The target is a DUF4144 family protein from Shewanella, or possibly one domain of it: MTTAPKNELTDVCWPALWLAAQADELVVVEDLHDLIALAGEQYRLVNVADRLIDSQLQQWCWQDNAWLHQPARCTLVELTEHFRRHAALCNVCCLEKLTFPDFTTLINTLKSID

The starting binder is an antibody Fv: VH: QVQLKESGPGLVAPSQSLSITCTVSGFSLTSNSVNWVRQPPEKGLEWLGMITGSGSTDYNSALKSRLSITKDNSKSQVFLKMNSLQTDDTARYYCAMDYLGQIFLYWGQGTLVTVSA VL: NIMMTQSPSSLAVSAGEKVTMSCKSSQSLLNEDLNVNLLAWYQQKPGQSPKLLIYWESSRYSGVPDRFTGSGSGTDFTLTINSVQTEDLAVYYCHQSYSGNTFGGGTKLEIK

Predicted starting complex, target first:
């Protein structure tokens, strides 16, 4: 089947986090349509190696005009490190001790500081 | 802010080659794809081809033998070359950025190319 | 090659009237990776570049008035303008991105 680039997003458990490869920013993505809105309205365009991490810690990487599902899951430890870097941009202090019991708590906290 | 702007020769004689440059800003050519679309006067849109961030190309099969799309990432420029022009190649030529390979979100203003003896 | 057929080629209506235009693809446009039909609608006003109205068959792009509605079944797709405004004077194109890219021939909307 000769088709458009495969975007392997059918199995994403929303909400998700978009991790910029070249910045400390985390962006909440509420659903598939939110990806379009972020690109169009907010000029948040993808870069190679950007990642999308879902609520089950599954991940996708941007490559060749598509989000490609990766076999390895992200870990909450890694995601917490990304959270700490993002929070530092928001002048939140005392981040070195910050941990989260799950994705839901992390993403809700992220929404409260943004 | 995303912008695309086409620059072309305006007038070209039949049997000659067309070269058009799309200069982009506000996004990276290494991470995003650019498409070429033309529109003859008073007629519809025709997709010509595209180049991906990695440099892969795809072309309209009806025109593939006459088309070449290349780019210079460092200059933020995409190039369209079309050979063996005829008068029915007269059209406004657009470049456009797609998202997900599916949706043409940003378009240039287009540049008119007239093929006339 | 996927063929895209639009009808009618042109129509004229009074402001406030409902307009429906058709686009038919020669094969399914269902992308199973996203579970959407890869069918978009663009509006082109005189002298302007095309603008995205509808993506994935029925999703309105940001800023598009809710009078524009996309729908479809199988290979038959419809753009509806529920109460046409004078600024809707344009040519409307459907577009498939399932395999390559193909635009329909366009439907020219005129306001009486």

The site takes in the target's helical stretch from L32 to E41, the Y43–V48 loop, strand residue W62 with the adjoining D64 and N65, and the N-terminal tail. The light chain meets the helix and tail, while the heavy chain reaches across the loops, W62 and the helix. Numbering is sequential along each chain, and antibody residues are labelled heavy or light. All structures and binding effects here are computed predictions, with no experimental measurement behind them.

The first candidate is heavy N32I with light Y55I. Heavy N32 hydrogen-bonds to the backbone of target V46, and light Y55 bonds to target H33 while packing on it and I36. The pair is predicted to weaken binding severely, and no reliable pose emerges. Isoleucine can make neither hydrogen bond, though either mutation could be responsible.

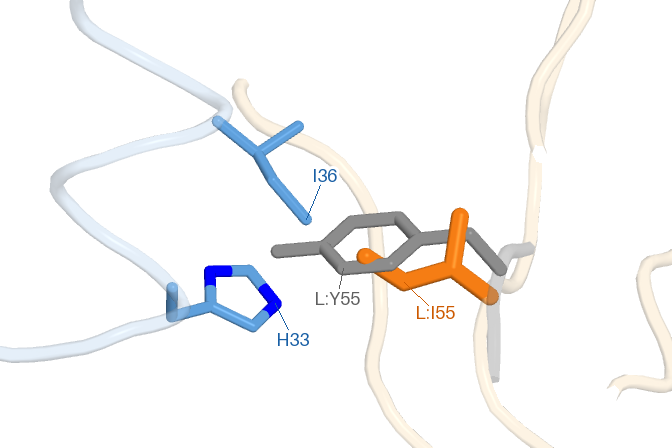
Light Y55I near target H33 and I36, with the old side chain in gray, the new one in orange and target residues in blue. Throughout, dashed lines are the polar contacts of just the one model drawn; the text goes by what most predictions agree on, which may be fewer bonds.

Heavy S31Y/N32Y changes neighbours in CDR-H1. Heavy S31 touches target N47 and bonds to V48 and W62, and heavy N32 has its bond to V46. This candidate is expected to enhance affinity greatly and becomes the baseline. Heavy Y31 packs on target N47, V48 and W62, with backbone bonds to W62 and N65. Heavy Y32 still bonds to the V46 backbone and now lies against L45, V46 and W62. Together the rings probably bury hydrophobic surface that the small residues left open.

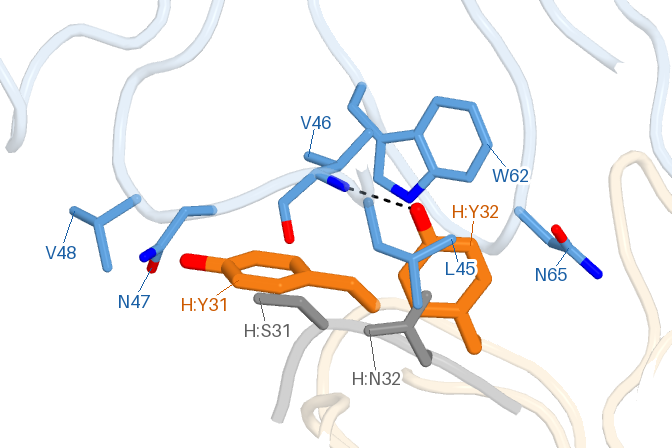
Heavy S31Y/N32Y with target L45, V46, N47, V48, W62 and N65.

Heavy Y99V alters a CDR-H3 tyrosine that packs on target I36 and A39 and bonds to the L35 backbone. It is predicted to be highly deleterious, leaving the complex without a trustworthy model. Valine is presumably too short to fill the space against the helix.

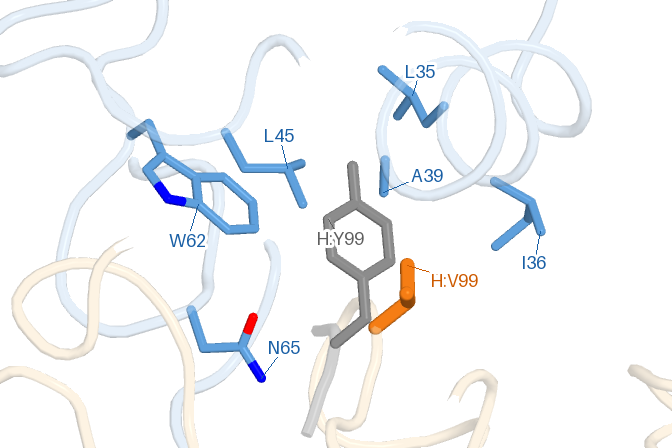
Heavy Y99V with target L35, I36, A39, L45, W62 and N65.

In heavy F27D/Y32F, the phenylalanine being replaced only grazes target L45, while the tyrosine packs on L45, V46 and W62 and bonds to the V46 backbone. A steep reduction in affinity is expected, and the antibody cannot be placed with confidence. Either a charge near L45 or the missing hydroxyl could be to blame.

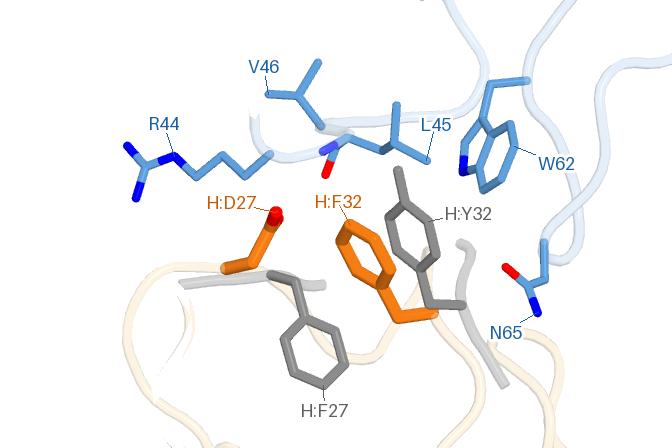
Heavy F27D/Y32F with target R44, L45, V46, W62 and N65.

Heavy G101P replaces a CDR-H3 glycine that brushes target A4, P5 and N65. The prediction is that binding weakens sharply. The proline hardly reaches target N7, and neighbouring heavy L100 trades its contacts with N7, W62 and N65 for packing on L35 and I36. Proline likely restricts a backbone that needs glycine's freedom.

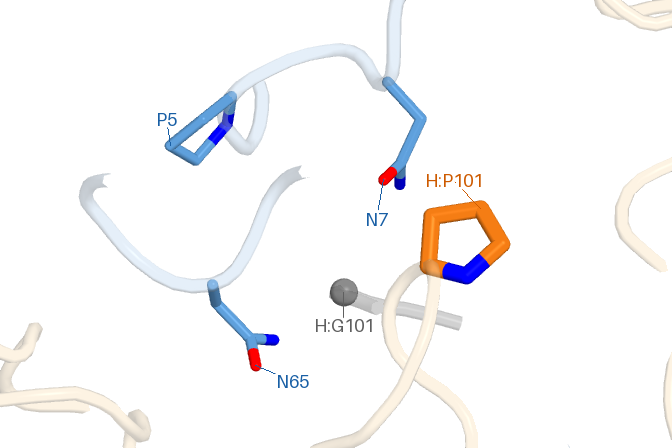
Heavy G101P with target P5, N7 and N65.

Heavy Y32F on its own removes just the hydroxyl from the ring that sits on target L45, V46 and W62. This is predicted to be strongly deleterious, with no dependable pose. The hydroxyl's bond to the V46 backbone therefore seems important, and its loss could account for the F27D/Y32F result without any help from the aspartate.

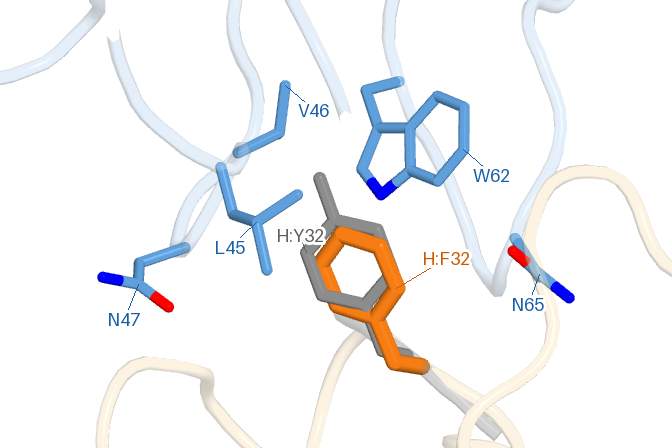
Heavy Y32F with target L45, V46, N47, W62 and N65.

Heavy Y32F/G53S combines that change at the V46 contact with one at a CDR-H2 glycine that skims target D64. Affinity is expected to fall drastically, and again the docking is uncertain. The serine offers no rescue, and its own effect cannot be read.

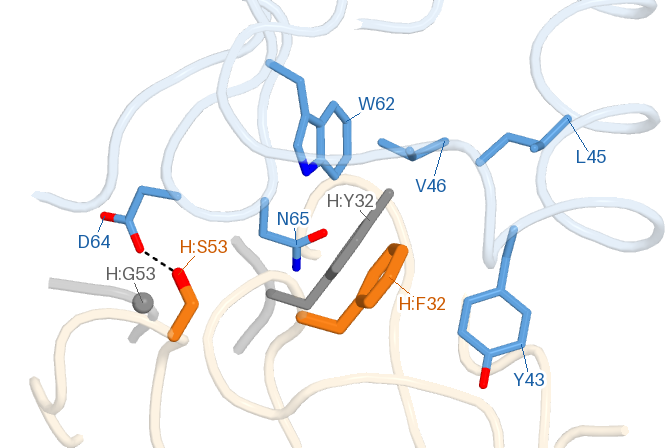
Heavy Y32F/G53S with target Y43, L45, V46, W62, D64 and N65.

Heavy Y106F takes the hydroxyl from a tyrosine that packs on target Y43 and bonds to the backbone of A39 and G40. It is predicted to strengthen binding and joins the baseline. The ring stays on Y43 without those bonds. Elsewhere, heavy Y31 gains packing on target V46 and light S62 bonds to E41, while heavy Y99 loses its bond to L35. Perhaps the hydroxyl cost more to bury than it repaid, though the contacts alone do not settle this.

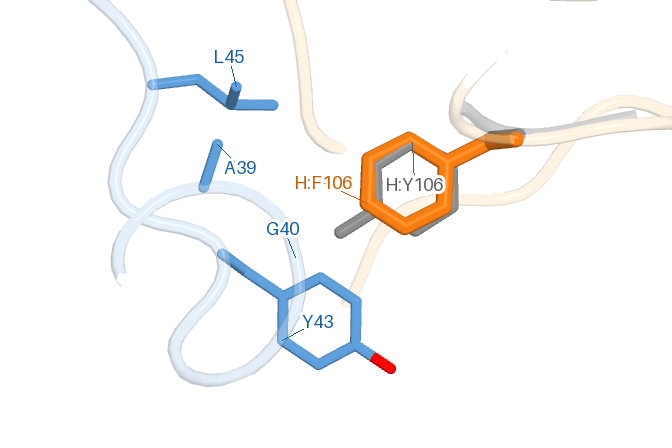
Heavy Y106F with target A39, G40, Y43 and L45.

Next comes heavy Y31S/L100G. The tyrosine covers target V46, N47 and W62, and the leucine packs on W62 while its backbone bonds to N7 and N65. The candidate is expected to reduce affinity heavily and yields no convincing complex. Both mutations strip bulk from around W62, which may explain the loss.

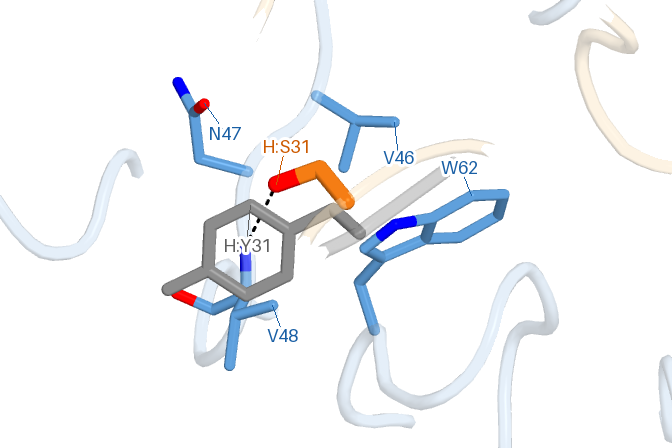
Heavy Y31S with target V46, N47, V48 and W62.

Heavy S33H/D98E concerns two residues by target N65: the serine scarcely touches it, and the aspartate bonds to it through its backbone. The pair is predicted to be beneficial, and both are carried forward. Heavy H33 packs on N65 and bonds to the side chain and backbone of target D64, whereas heavy E98 makes only glancing contact with N65. Heavy M50, T52 and S56 also settle against target T2. Histidine's longer polar reach is a plausible cause, but neither mutation is tested alone.

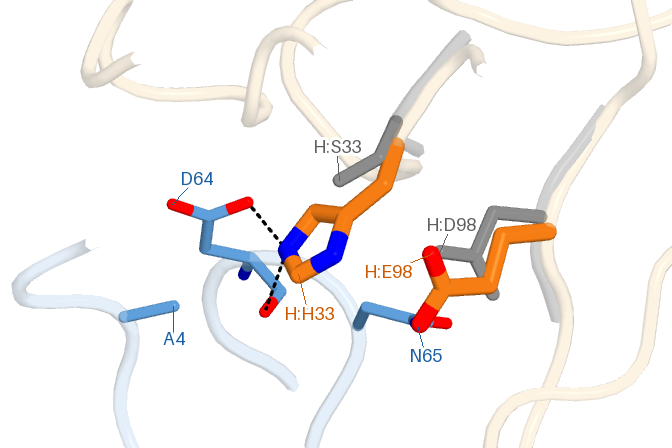
Heavy S33H/D98E with target A4, D64 and N65.

In CDR-L1, light E32V/L34W changes a glutamate at the fringe of target T10 and a leucine resting on N7 and L9. It is predicted to be neutral, so the baseline stands. The valine finds no steady partner, and the tryptophan keeps the leucine's contacts and adds target L32. Heavy L100 loses its packing on target L9 and L35, so gains and losses may cancel.

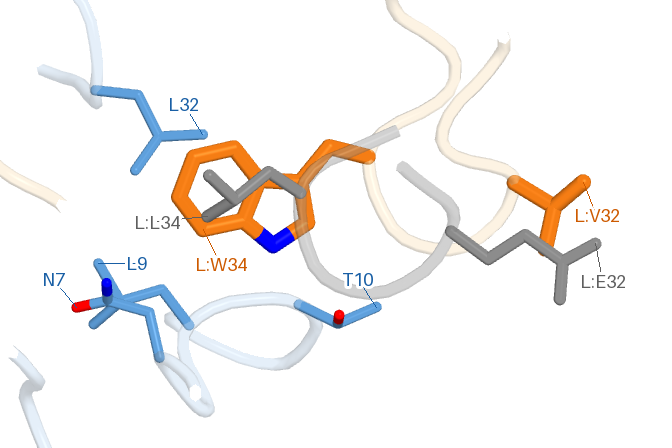
Light E32V/L34W with target N7, L9, T10 and L32.

Heavy Y32W/S54T replaces the tyrosine bonded to target V46 and a serine that bonds to D64 through both side chain and backbone. Binding is predicted to weaken greatly. The tryptophan packs on target L45, V46 and W62 but makes no bond to V46, and the threonine is left barely in touch with D64. Packing apparently cannot make up for the lost polar contacts, though their shares are unknown.

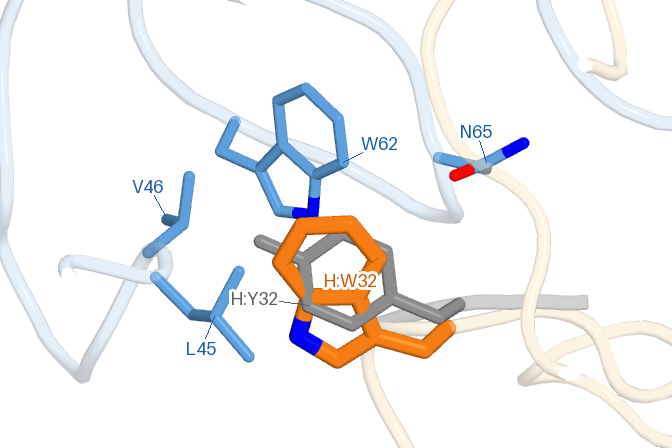
Heavy Y32W with target L45, V46, W62 and N65.

Heavy Y31V with light W56K changes two aromatics, the first lying on target V46, N47 and W62, the second on L32, H33 and I36. The expected result is a large reduction in affinity, with no well-defined binding mode. Valine offers less surface and lysine brings charge to a largely hydrophobic patch, and either might suffice.

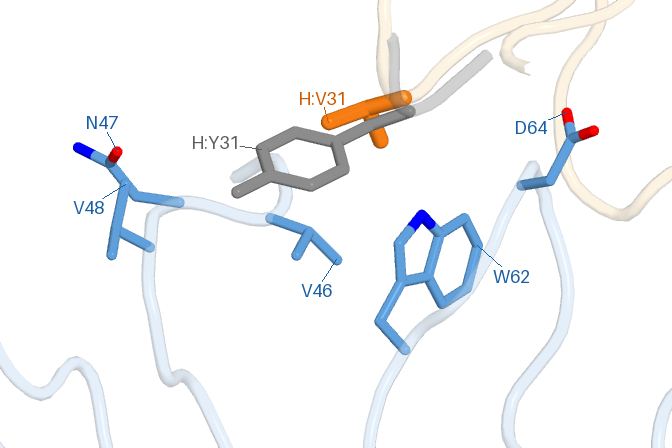
Heavy Y31V, laid onto the earlier design's pose, with target V46, N47, V48, W62 and D64.

Heavy S56L is paired with light Y55F. The serine touches target T2 and bonds to the T3 backbone, while the tyrosine bonds to target H33 and packs on I36. This combination is predicted to be deleterious. Both new residues pack, leucine on T3 and phenylalanine on H33 and I36, but neither can hydrogen-bond through its side chain. Heavy M50, T52 and D58 also lose contacts with the tail, suggesting a looser hold there.

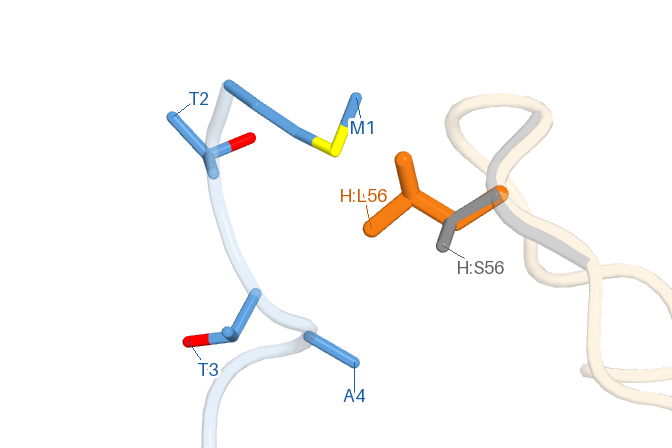
Heavy S56L with target M1, T2, T3 and A4.

Heavy I103L with light S62D alters an isoleucine on target I36 and a serine bonded to E41. The model predicts weaker binding. The leucine still packs on I36, while the aspartate lies against target A37 and E41 without the hydrogen bond. Repulsion between the two carboxylates is the likelier cause, although the leucine may contribute.

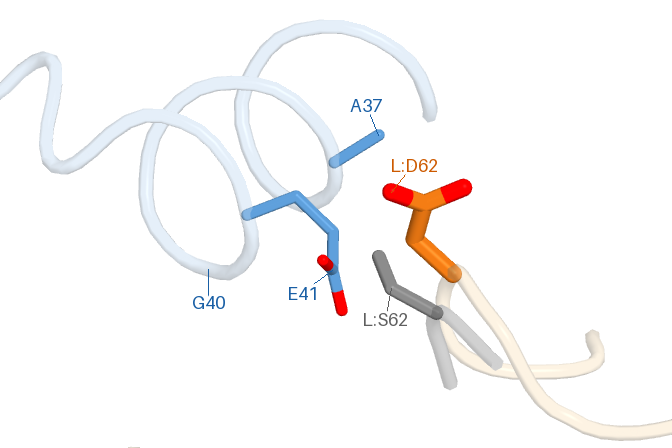
Light S62D with target A37, G40 and E41.

In heavy G53H/D58M, the glycine starts with a backbone bond to target D64, and the aspartate touches M1 and bonds to its backbone. These mutations are expected to reduce affinity substantially. The histidine packs on target D64 and N65, the methionine lies on T3, and both original bonds disappear. Heavy Y31 also loses its backbone bonds to target W62 and N65, so the added bulk may be displacing CDR-H1.

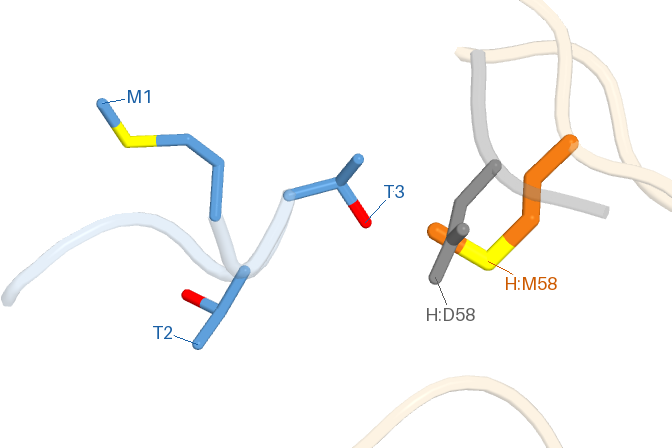
Heavy D58M with target M1, T2 and T3.

Light Y61W enlarges a ring that sits on target I36 and G40. It is predicted to be severely deleterious. The tryptophan keeps those contacts and adds A39, but heavy I103 comes off target I36, heavy V2 off Y43, and heavy S56 loses its bond to T3. The larger ring probably pries apart an already close fit.

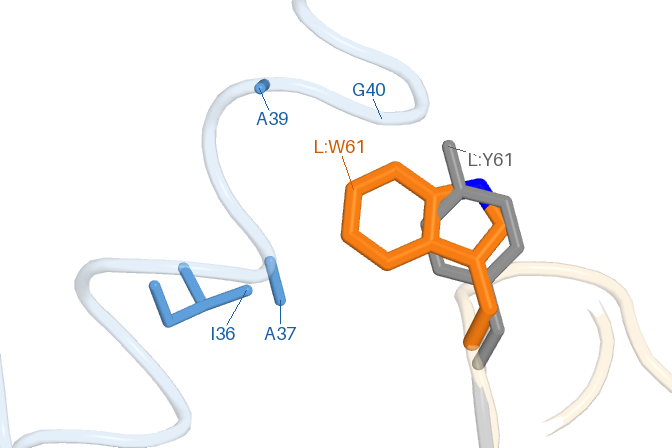
Light Y61W with target I36, A37, A39 and G40.

The best design overall carries heavy S31Y/N32Y/S33H/D98E/Y106F and an unchanged light chain. Its interface is modelled with confidence, and it is predicted to bind far more strongly than the starting antibody: VH: QVQLKESGPGLVAPSQSLSITCTVSGFSLTYYHVNWVRQPPEKGLEWLGMITGSGSTDYNSALKSRLSITKDNSKSQVFLKMNSLQTDDTARYYCAMEYLGQIFLFWGQGTLVTVSA VL: NIMMTQSPSSLAVSAGEKVTMSCKSSQSLLNEDLNVNLLAWYQQKPGQSPKLLIYWESSRYSGVPDRFTGSGSGTDFTLTINSVQTEDLAVYYCHQSYSGNTFGGGTKLEIK

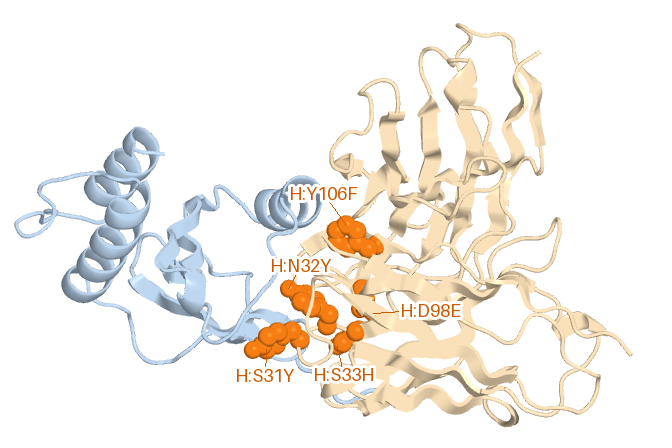
The final complex, with the target in pale blue, the binder in pale orange and side chains that differ from the start as orange spheres.

For this target, the predictions favor aromatic cover over L45–N47 and W62, supplied by tyrosines at heavy 31 and 32, with heavy 32 also hydrogen-bonding to the V46 backbone. The helix around target I36 suits closely fitted hydrophobic side chains: heavy Y99, L100 and I103, and light W56 and Y61. Against target Y43, phenylalanine at heavy 106 is preferred to tyrosine. On less direct evidence from paired mutations, the polar edges call for hydrogen-bonding partners: heavy H33 and S54 for target D64, heavy S56 and D58 for the tail, light Y55 for target H33 and light S62 for E41.

The predictions argue against removing the hydroxyl at heavy 32, shrinking heavy Y99 to valine, putting proline at heavy 101 or enlarging light Y61. More tentatively, they discourage an acid beside target E41 and swapping polar CDR-H2 contacts for hydrophobic bulk.